Q: The binder covers a helix and the neighboring strands of a GNAT family N-acetylglutamate synthase from Hyphomicrobiales.

The target sequence, possibly a single domain, is: MPDSIVLRQAAASDRDALVAMQRAAYEPNRTIIGGTPTPLSWDYDAVLDEWEVWLAEDEAGLCGALILEARPDELYIQSVAVAPAAKGRGVGNRLLAYDERRALQTSRDRLTLTANALMTFNIDWYGRKGFVVYEIEMIGQRRRVHMAKALHASALPPP

The starting minibinder is: SPEDAALIELMKIVARQARNVPDAEVQSLRRELEQALADGDYERAERVLMAVVKRRKEVVENPKLA

Here is the predicted structure of the unmutated complex.
Amino acid sequence: MPDSIVLRQAAASDRDALVAMQRAAYEPNRTIIGGTPTPLSWDYDAVLDEWEVWLAEDEAGLCGALILEARPDELYIQSVAVAPAAKGRGVGNRLLAYDERRALQTSRDRLTLTANALMTFNIDWYGRKGFVVYEIEMIGQRRRVHMAKALHASALPPP
Amino acid sequence: SPEDAALIELMKIVARQARNVPDAEVQSLRRELEQALADGDYERAERVLMAVVKRRKEVVENPKLA
């Protein structure tokens, strides 16, 4: 099953498909957080121009996306999205494994992210993947949770 | 409220993550967080939560503190 998933870097021509997939993946979060999920507010021309975007595809089409912002010592995860029809098939795990590989390939020793504290199942999932909470920030009435995972080259599976 | 329930779940996650941190202050704070949760004292639990997160960040950023 995971062997059928291929990752490729997004091009500008992928914008509309990416937007549609991100909308489908994030729209359910609106009810959970009581507002617009941040990825649904982005200008995707700017996303594709300014950040590193990887697409996961299988035989049925686009099944996930990984959007990364490179910083000096860390690779920041802007978005890990799995198409609703592809949930439960290991796409998220495959995207995160690729994220770890990208960080090491680009000489970053940690992955970082933030999440709305109301997204408890996402925070728990990241925790089970080795991310630890290292800061909790108040943004108005909401809590933003900062998580980080330290990386070592020996932790990557062999190619 | 949804915010309160989410905070309680976050407290549980942070406590679990702290169990393996080799720092005496983190372990003392973790135990206090777990006790406050068991007592239902969520005002104290939130204060201790913030202390756990702060100390863990200090330990990670300066390993000599551990």
């Amino acid at each position: 099953m995971p062997d059928s998933i291929v990752l490729r870097q997004a091009a500008a021509s992928d914008r509309d498909a990416l937007v549609a997939m991100q909308r489908a993946a994030y729209e359910p979060n609106r009810t959970i957080i009581g507002g617009t999920p941040t990825p649904l507010s982005w200008d995707y021309d700017a996303v594709l121009d300014e950040w590193e975007v990887w697409l996961a595809e299988d035989e049925a089409g686009l099944c996930g996306a990984l959007i990364l912002e490179a910083r000096p010592d860390e690779l920041y995860i802007q978005s890990v999205a799995v198409a609703p029809a592809a949930k439960g098939r290991g796409v998220g795990n495959r995207l995160l494994a690729y994220d770890e590989r990208r960080a090491l390939q680009t000489s970053r020793d940690r992955l970082t992210l933030t999440a709305n504290a109301l997204m408890t199942f996402n925070i728990d999932w990241y925790g089970r993947k080795g991310f630890v909470v290292y800061e909790i920030e108040m943004i108005g009435q909401r809590r933003r949770v900062h998580m980080a995972k330290a990386l070592h080259a020996s932790a990557l599976p062999p190619p | 409220s949804p915010e309160d329930a989410a905070l309680i779940e976050l407290m549980k996650i942070v406590a679990r993550q702290a169990r393996n941190v080799p720092d005496a202050e983190v372990q003392s704070l973790r135990r206090e967080l777990e006790q406050a949760l068991a007592d239902g004292d969520y005002e104290r639990a939130e204060r201790v939560l913030m202390a756990v997160v702060k100390r863990r960040k200090e330990v990670v950023e300066n390993p000599k503190l551990a």

How do they meet?

A: The binder's first helix lies against the target helix carrying Thr120, Ile123 and Asp124, while its third helix follows the target strand from Val132 to Ile136. The binder has 66 residues, so any higher number belongs to the target. All structures and changes in binding here come from computation, not measurement.

Q: What happens with p.Val53Glu and p.Arg56Val, in the binder's third helix?

A: Predicted binding is about the same. Glu53 keeps valine's contacts with target Tyr134, Glu135 and Ile136 and adds a hydrogen bond to the Ile136 backbone, while position 56 trades Val132 for Tyr134. The starting design remains the current lead.

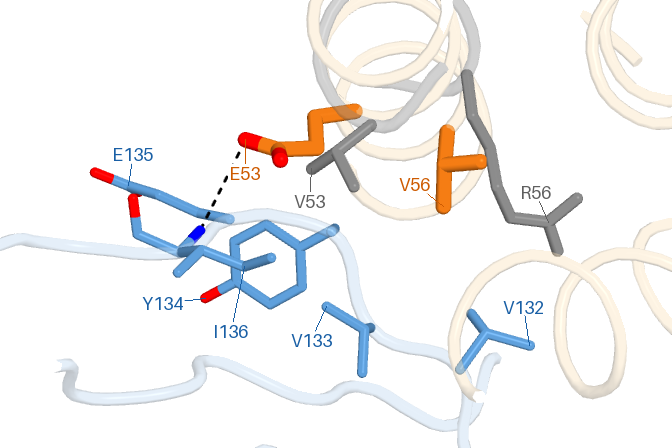
Mutations p.Val53Glu and p.Arg56Val beside target Val132 to Ile136, with old side chains gray, new ones orange and target residues blue. Dashes in these pictures mark polar contacts in a single prediction; the description keeps to bonds found in a majority of the models.

Q: And p.Glu3Ile with p.Val53Tyr?

A: That pair is predicted to bind far worse. Glu3 only grazes target Leu118, whereas Val53 sits against the strand, where tyrosine may be too bulky. No reliable pose emerges to check that idea.

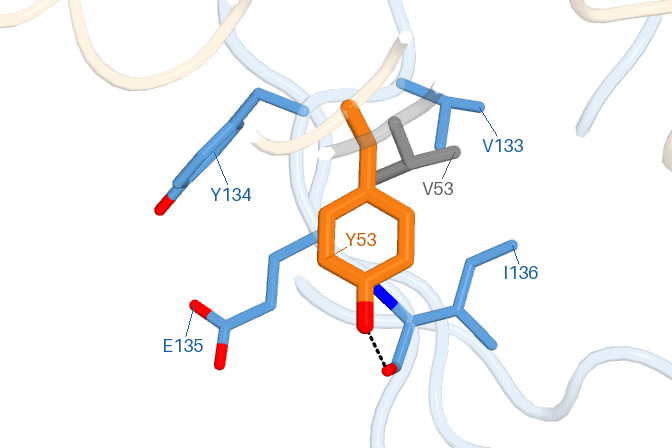
Mutation p.Val53Tyr with target Val133 to Ile136.

Q: What about p.Leu7Trp and p.Arg16His, in the first helix?

A: They are computed to be roughly neutral. Trp7 retains leucine's contact with target Arg143 and also reaches Ile136, but His16 gives up arginine's salt bridge to Asp124. Gain and loss may cancel.

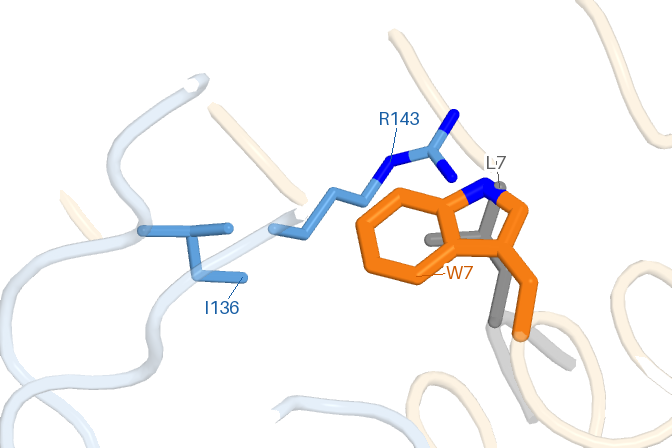
Mutation p.Leu7Trp near target Ile136 and Arg143.

Q: How do p.Pro2Asn and p.Arg16Glu fare?

A: Predicted binding hardly changes. Asn2 brushes target Leu118 as proline does, and Glu16 loses the bridge to Asp124. Since even a charge reversal is tolerated, that bridge seems dispensable.

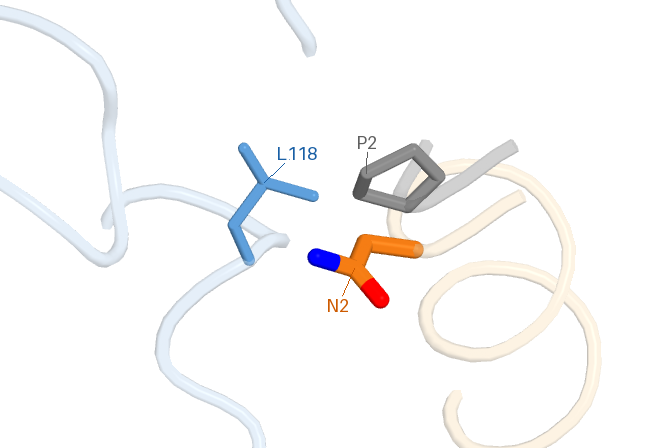
Mutation p.Pro2Asn with target Leu118.

Q: What comes of p.Leu7Ser with p.Lys57Leu?

A: This step is computed to be unfavorable. Ser7 replaces packing against target Arg143 with a hydrogen bond. Leu57 still touches Tyr134 but cannot form lysine's salt bridge with Glu135, and binder Val53 loses Glu135 and Ile136. A looser hold on the strand may contribute.

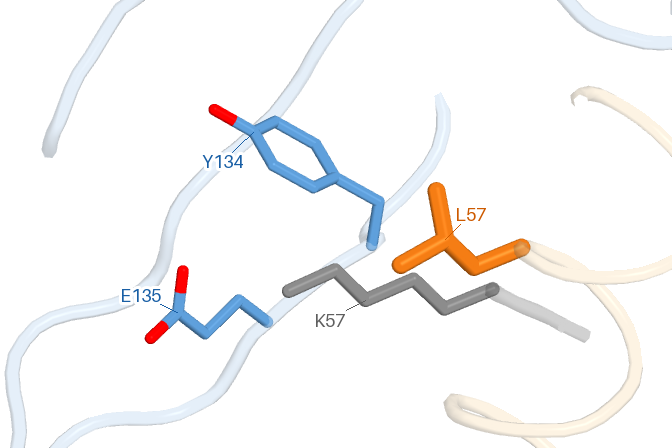
Mutation p.Lys57Leu beside target Tyr134 and Glu135.

Q: And p.Pro2Ile with p.Leu49Ile?

A: The design is predicted to bind much worse. Position 2 loses its faint touch on target Leu118, Ile49 meets Ile136 as leucine does, and binder Leu10 moves from Ile136 to Ile123. These small changes do not explain the drop.

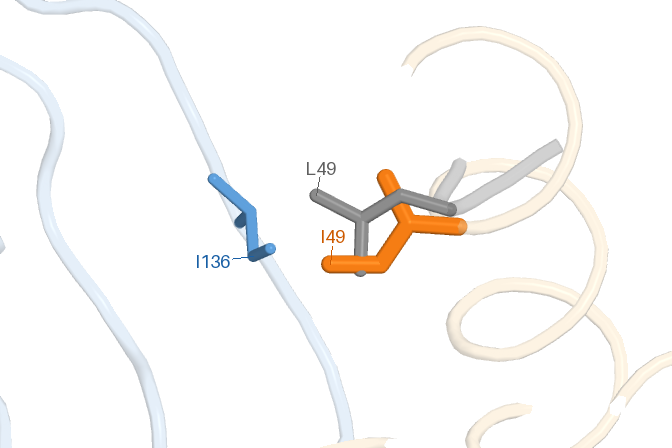
Mutation p.Leu49Ile next to target Ile136.

Q: What do p.Pro2Arg, p.Leu7Phe and p.Val53Ala do together?

A: Their computed effect is about neutral. Arg2 skims target Thr31 and Leu118, and Phe7 takes over leucine's contact with Arg143. Of valine's three partners, Ala53 keeps only Tyr134, suggesting that this spot need not be completely filled.

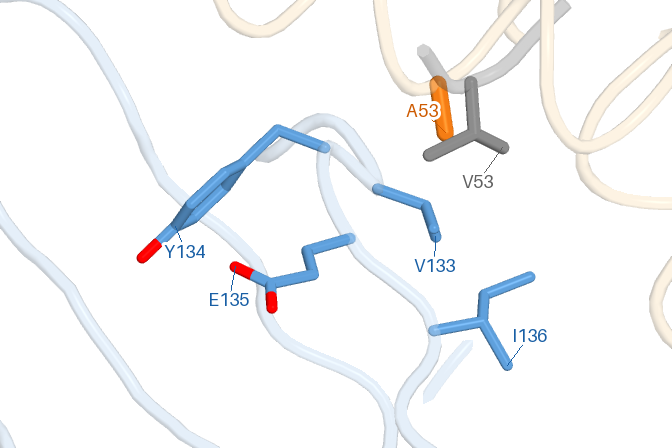
Mutation p.Val53Ala with target Val133 to Ile136.

Q: Suppose p.Pro2Ile and p.Leu49Ile return, joined by p.Leu10Phe?

A: The trio is predicted to bind worse than the current lead, though by less than the pair alone. Phe10 keeps leucine's contacts with target Ile136 and Val145 and adds Ala117 and Ile123. Fuller coverage of this hydrophobic patch may offset some of the pair's cost.

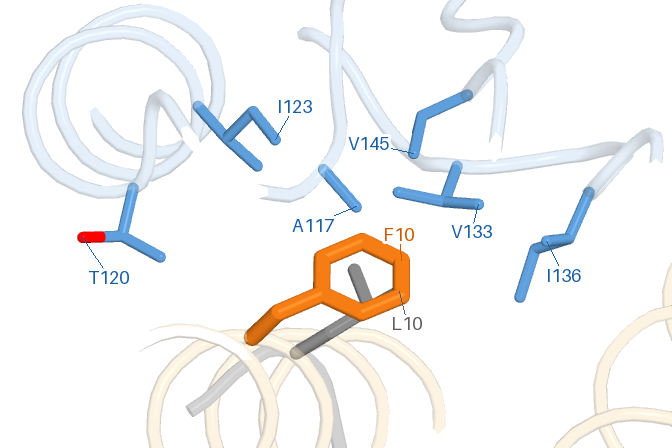
Mutation p.Leu10Phe among target Ala117, Ile123, Ile136 and Val145.

Q: How about p.Ala6Glu, p.Leu7Phe and p.Arg16Asn?

A: These are computed to be unfavorable. Positions 6 and 7 still meet target Leu118 and Arg143, Asn16 loses the Asp124 bridge, and binder Gln17 swaps its backbone partners Phe131 and Val133 for Ile123. Earlier steps tolerate Phe7 and loss of the bridge, so suspicion falls on placing a charge against oily Leu118, though nothing isolates it.

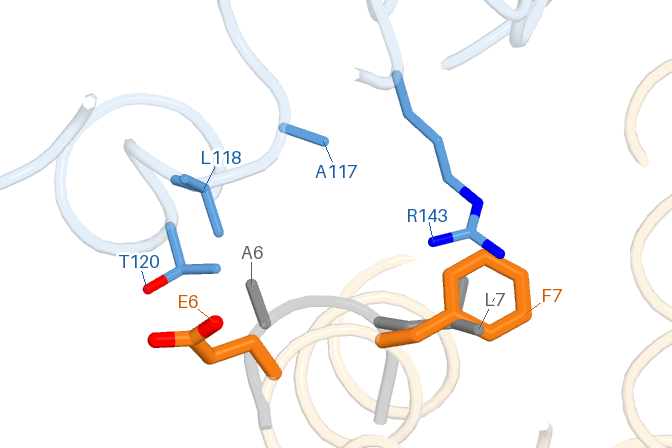
Mutations p.Ala6Glu and p.Leu7Phe near target Leu118, Thr120 and Arg143.

Q: What follows from p.Ala6Ile, p.Val14Ser and p.Arg16Lys?

A: Far worse binding is predicted, with no dependable placement of the binder. The original residues contact target Leu118, Val133 and Asp124, respectively. Isoleucine might crowd the first, or polar serine might suit the second poorly.

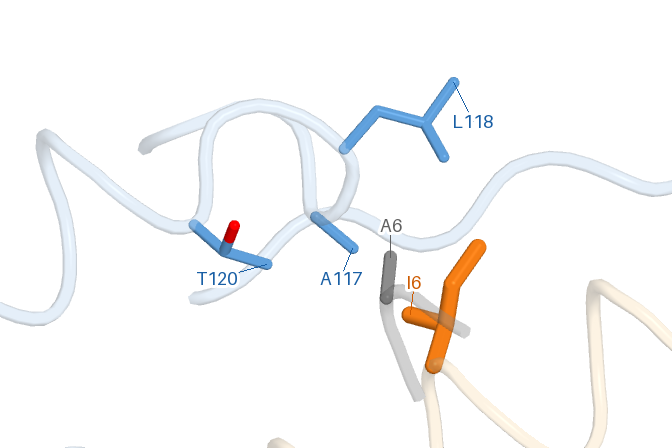
Mutation p.Ala6Ile with target Ala117, Leu118 and Thr120.

Q: And p.Leu7Ile, p.Leu10Tyr and p.Val53Ile?

A: They are computed to be strongly unfavorable, and the pose is too uncertain to assign contacts. Leu10 rests on target Ile136 and Val145, where burying a tyrosine hydroxyl could be costly, but the mutations facing Arg143 and the strand may also matter.

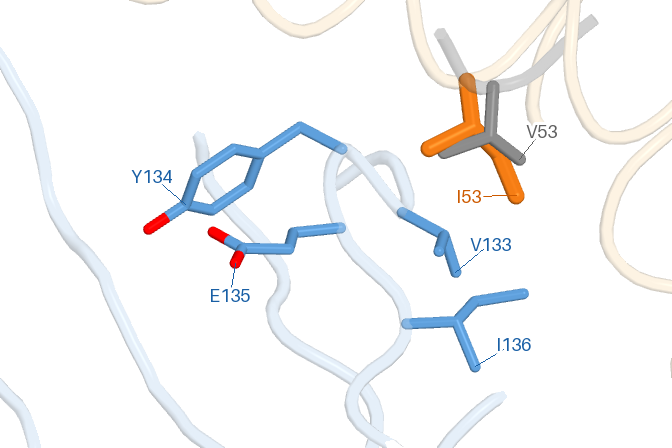
Mutation p.Val53Ile with target Val133 to Ile136.

Q: What about p.Leu7Glu, p.Val14Ile and p.Arg56Leu?

A: This design is predicted to bind better and becomes the current lead, carrying all three forward. Glu7 lies against target Arg143 as leucine does, now with a complementary charge. Ile14 stays on Val133, and position 56 moves from Val132 to Tyr134, whose ring suits a nonpolar leucine. This step cannot apportion the credit.

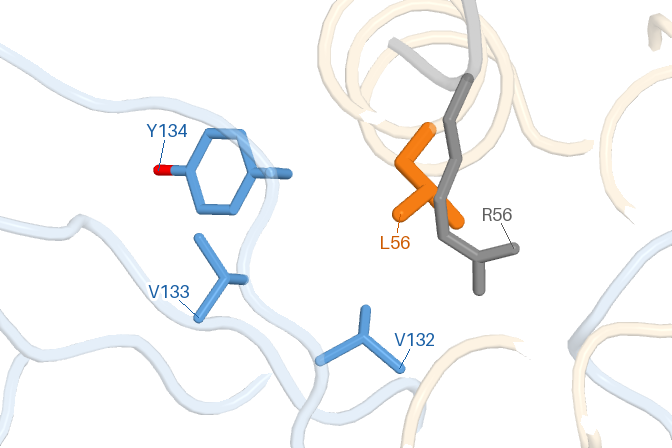
Mutation p.Arg56Leu beside target Val132, Val133 and Tyr134.

Q: What if p.Ile14Val restores the valine, alongside p.Ala66Ser?

A: Predicted binding stays about level, so the current lead keeps Ile14. Either residue contacts target Val133, position 66 makes no lasting contact, and binder Glu7 forms a salt bridge with Arg143. The preceding gain therefore probably owes more to Glu7, Leu56 or both.

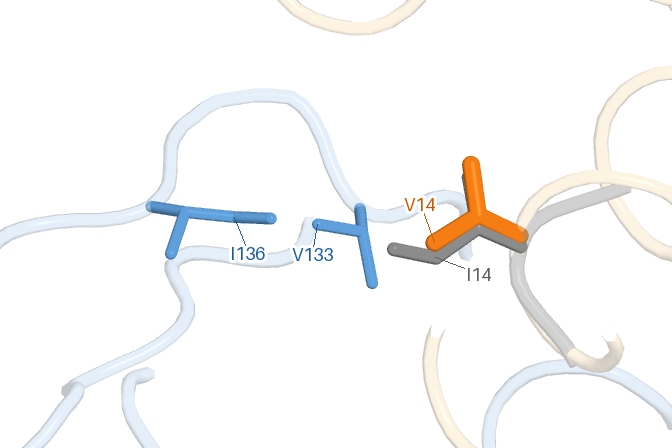
Mutation p.Ile14Val near target Val133 and Ile136.

Q: How do p.Gln17His and p.Glu61Phe turn out?

A: The pair is computed to be favorable, and both join the current lead. Gln17 hydrogen-bonds to the backbone of target Ile123 and Val133. His17 instead concentrates on the target helix, bonding to Asp124 and the backbone of Asp124 and Gly127 while resting against Gly127 and Arg128. Where Glu61 scarcely reaches Tyr134, Phe61 lies against both Tyr134 and Arg110, good partners for an aromatic ring. The binder also shifts, and its Glu7 gains the salt bridge to Arg143. Either mutation, or both, could be responsible.

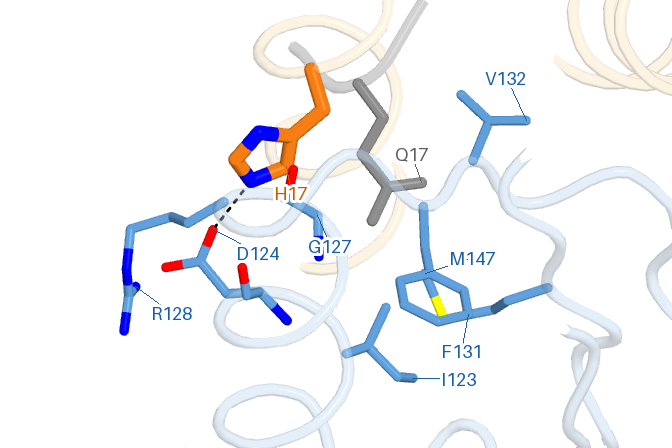
Mutation p.Gln17His among target Ile123, Asp124, Gly127 and Arg128.

Q: From there, what do p.Glu25Val and p.Val53Ala do?

A: They leave predicted binding essentially unchanged and are not kept. Position 25, in the second helix, has no stable target contact either way. Ala53 holds target Tyr134 but loses Val133 and Glu135, while binder Met50 picks up Ile136, perhaps compensating.

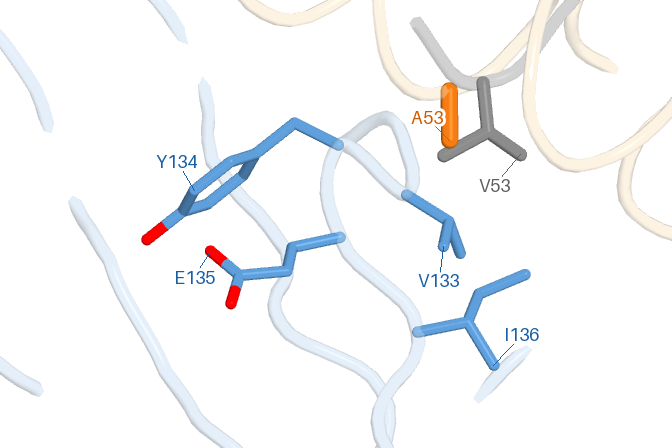
Mutation p.Val53Ala beside target Val133, Tyr134 and Glu135.

Q: And p.Leu10Thr, p.Val53Gln and p.Lys64Arg?

A: That combination is predicted to bind far worse. Thr10 touches target Ile136 in place of Ile123 and Val145. Gln53 bonds to the Ile136 backbone but leaves Val133 and Tyr134, and position 64 remains unengaged. Lost hydrophobic packing plausibly outweighs the new hydrogen bond.

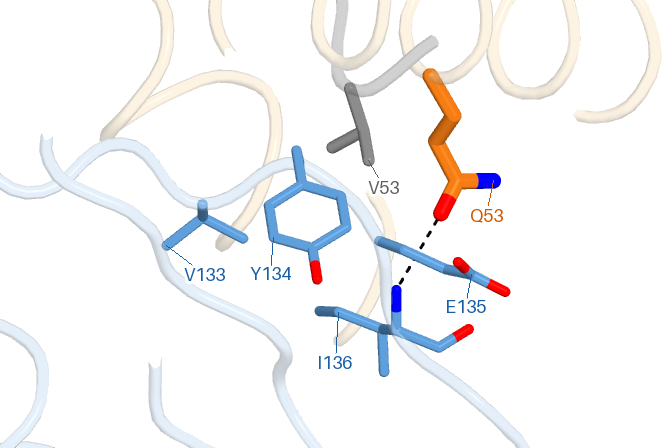
Mutation p.Val53Gln with target Val133 to Ile136.

Q: What about p.Ile14Phe, p.Val53Ser and p.Lys64Phe?

A: This step is computed to be highly unfavorable. Phe14 still meets target Val133, Ser53 keeps only a weak touch on the strand, and Phe64 finds no steady partner. The binder shifts and its His17 loses the bond to the Asp124 backbone, possibly because of bulk at 14 or lost packing at 53.

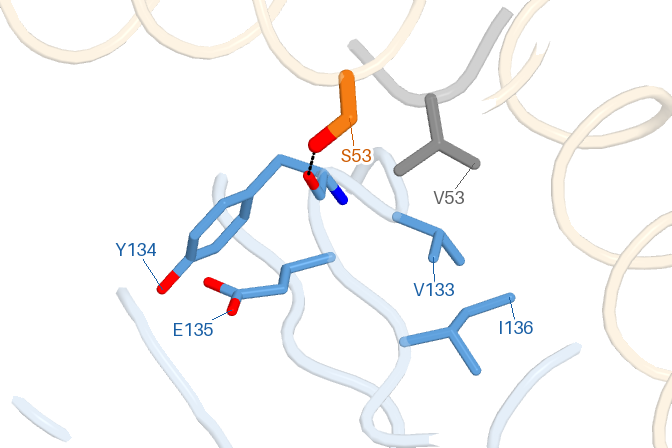
Mutation p.Val53Ser with target Val133 to Ile136.

Q: And p.Pro2Arg with p.Val53Ala?

A: The prediction is about equal to that for the current lead, which stands. Neither residue at position 2 engages the target steadily. Ala53 again keeps just Tyr134, and binder Met50 gains Ile136.

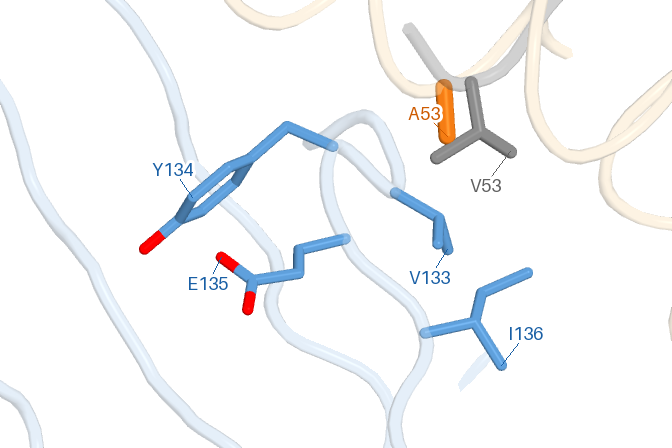
Mutation p.Val53Ala near target Tyr134 and Ile136.

Q: Which design comes out best overall?

A: The one carrying p.Leu7Glu, p.Val14Ile, p.Gln17His, p.Arg56Leu and p.Glu61Phe. It is predicted to bind far better than the start, with a confidently modelled interface.

Its sequence is: SPEDAAEIELMKIIARHARNVPDAEVQSLRRELEQALADGDYERAERVLMAVVKRLKEVVFNPKLA

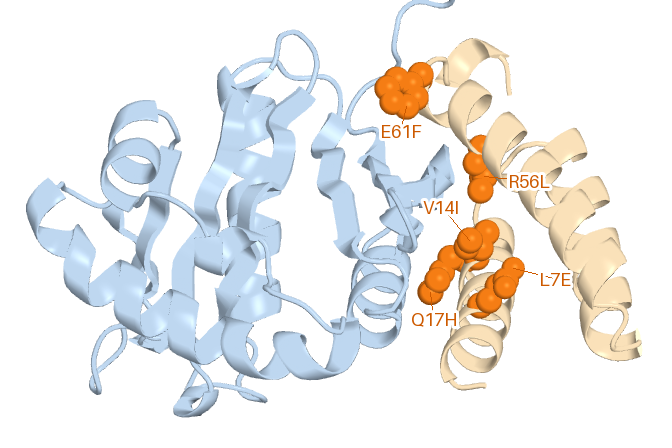
The whole final complex, with the target pale blue, the binder pale orange and side chains that differ from the start as orange spheres.

Q: So what does this target want from a binder?

A: The predictions favor nonpolar packing flanked by matched charges. On the binder's first helix, that means Leu10 and Ile13 around target Ile123, valine or isoleucine at 14 on Val133, Glu7 opposite Arg143, and His17 hydrogen-bonding to the target helix. On the third, it means Leu49 on Ile136, valine or alanine at 53 and Leu56 along the strand, Lys57 paired with Glu135, and Phe61 against Arg110 and Tyr134. Binder Arg16 appears replaceable.

They disfavor combinations that put hydroxyl-bearing residues at 10, serine or phenylalanine at 14, larger residues at 6, leucine at 57, or isoleucine at both 2 and 49. At 53, glutamate is tolerated once, but tyrosine, isoleucine, glutamine and serine all appear in designs predicted to bind far worse. Because the mutations come in groups, each single-position preference remains an inference.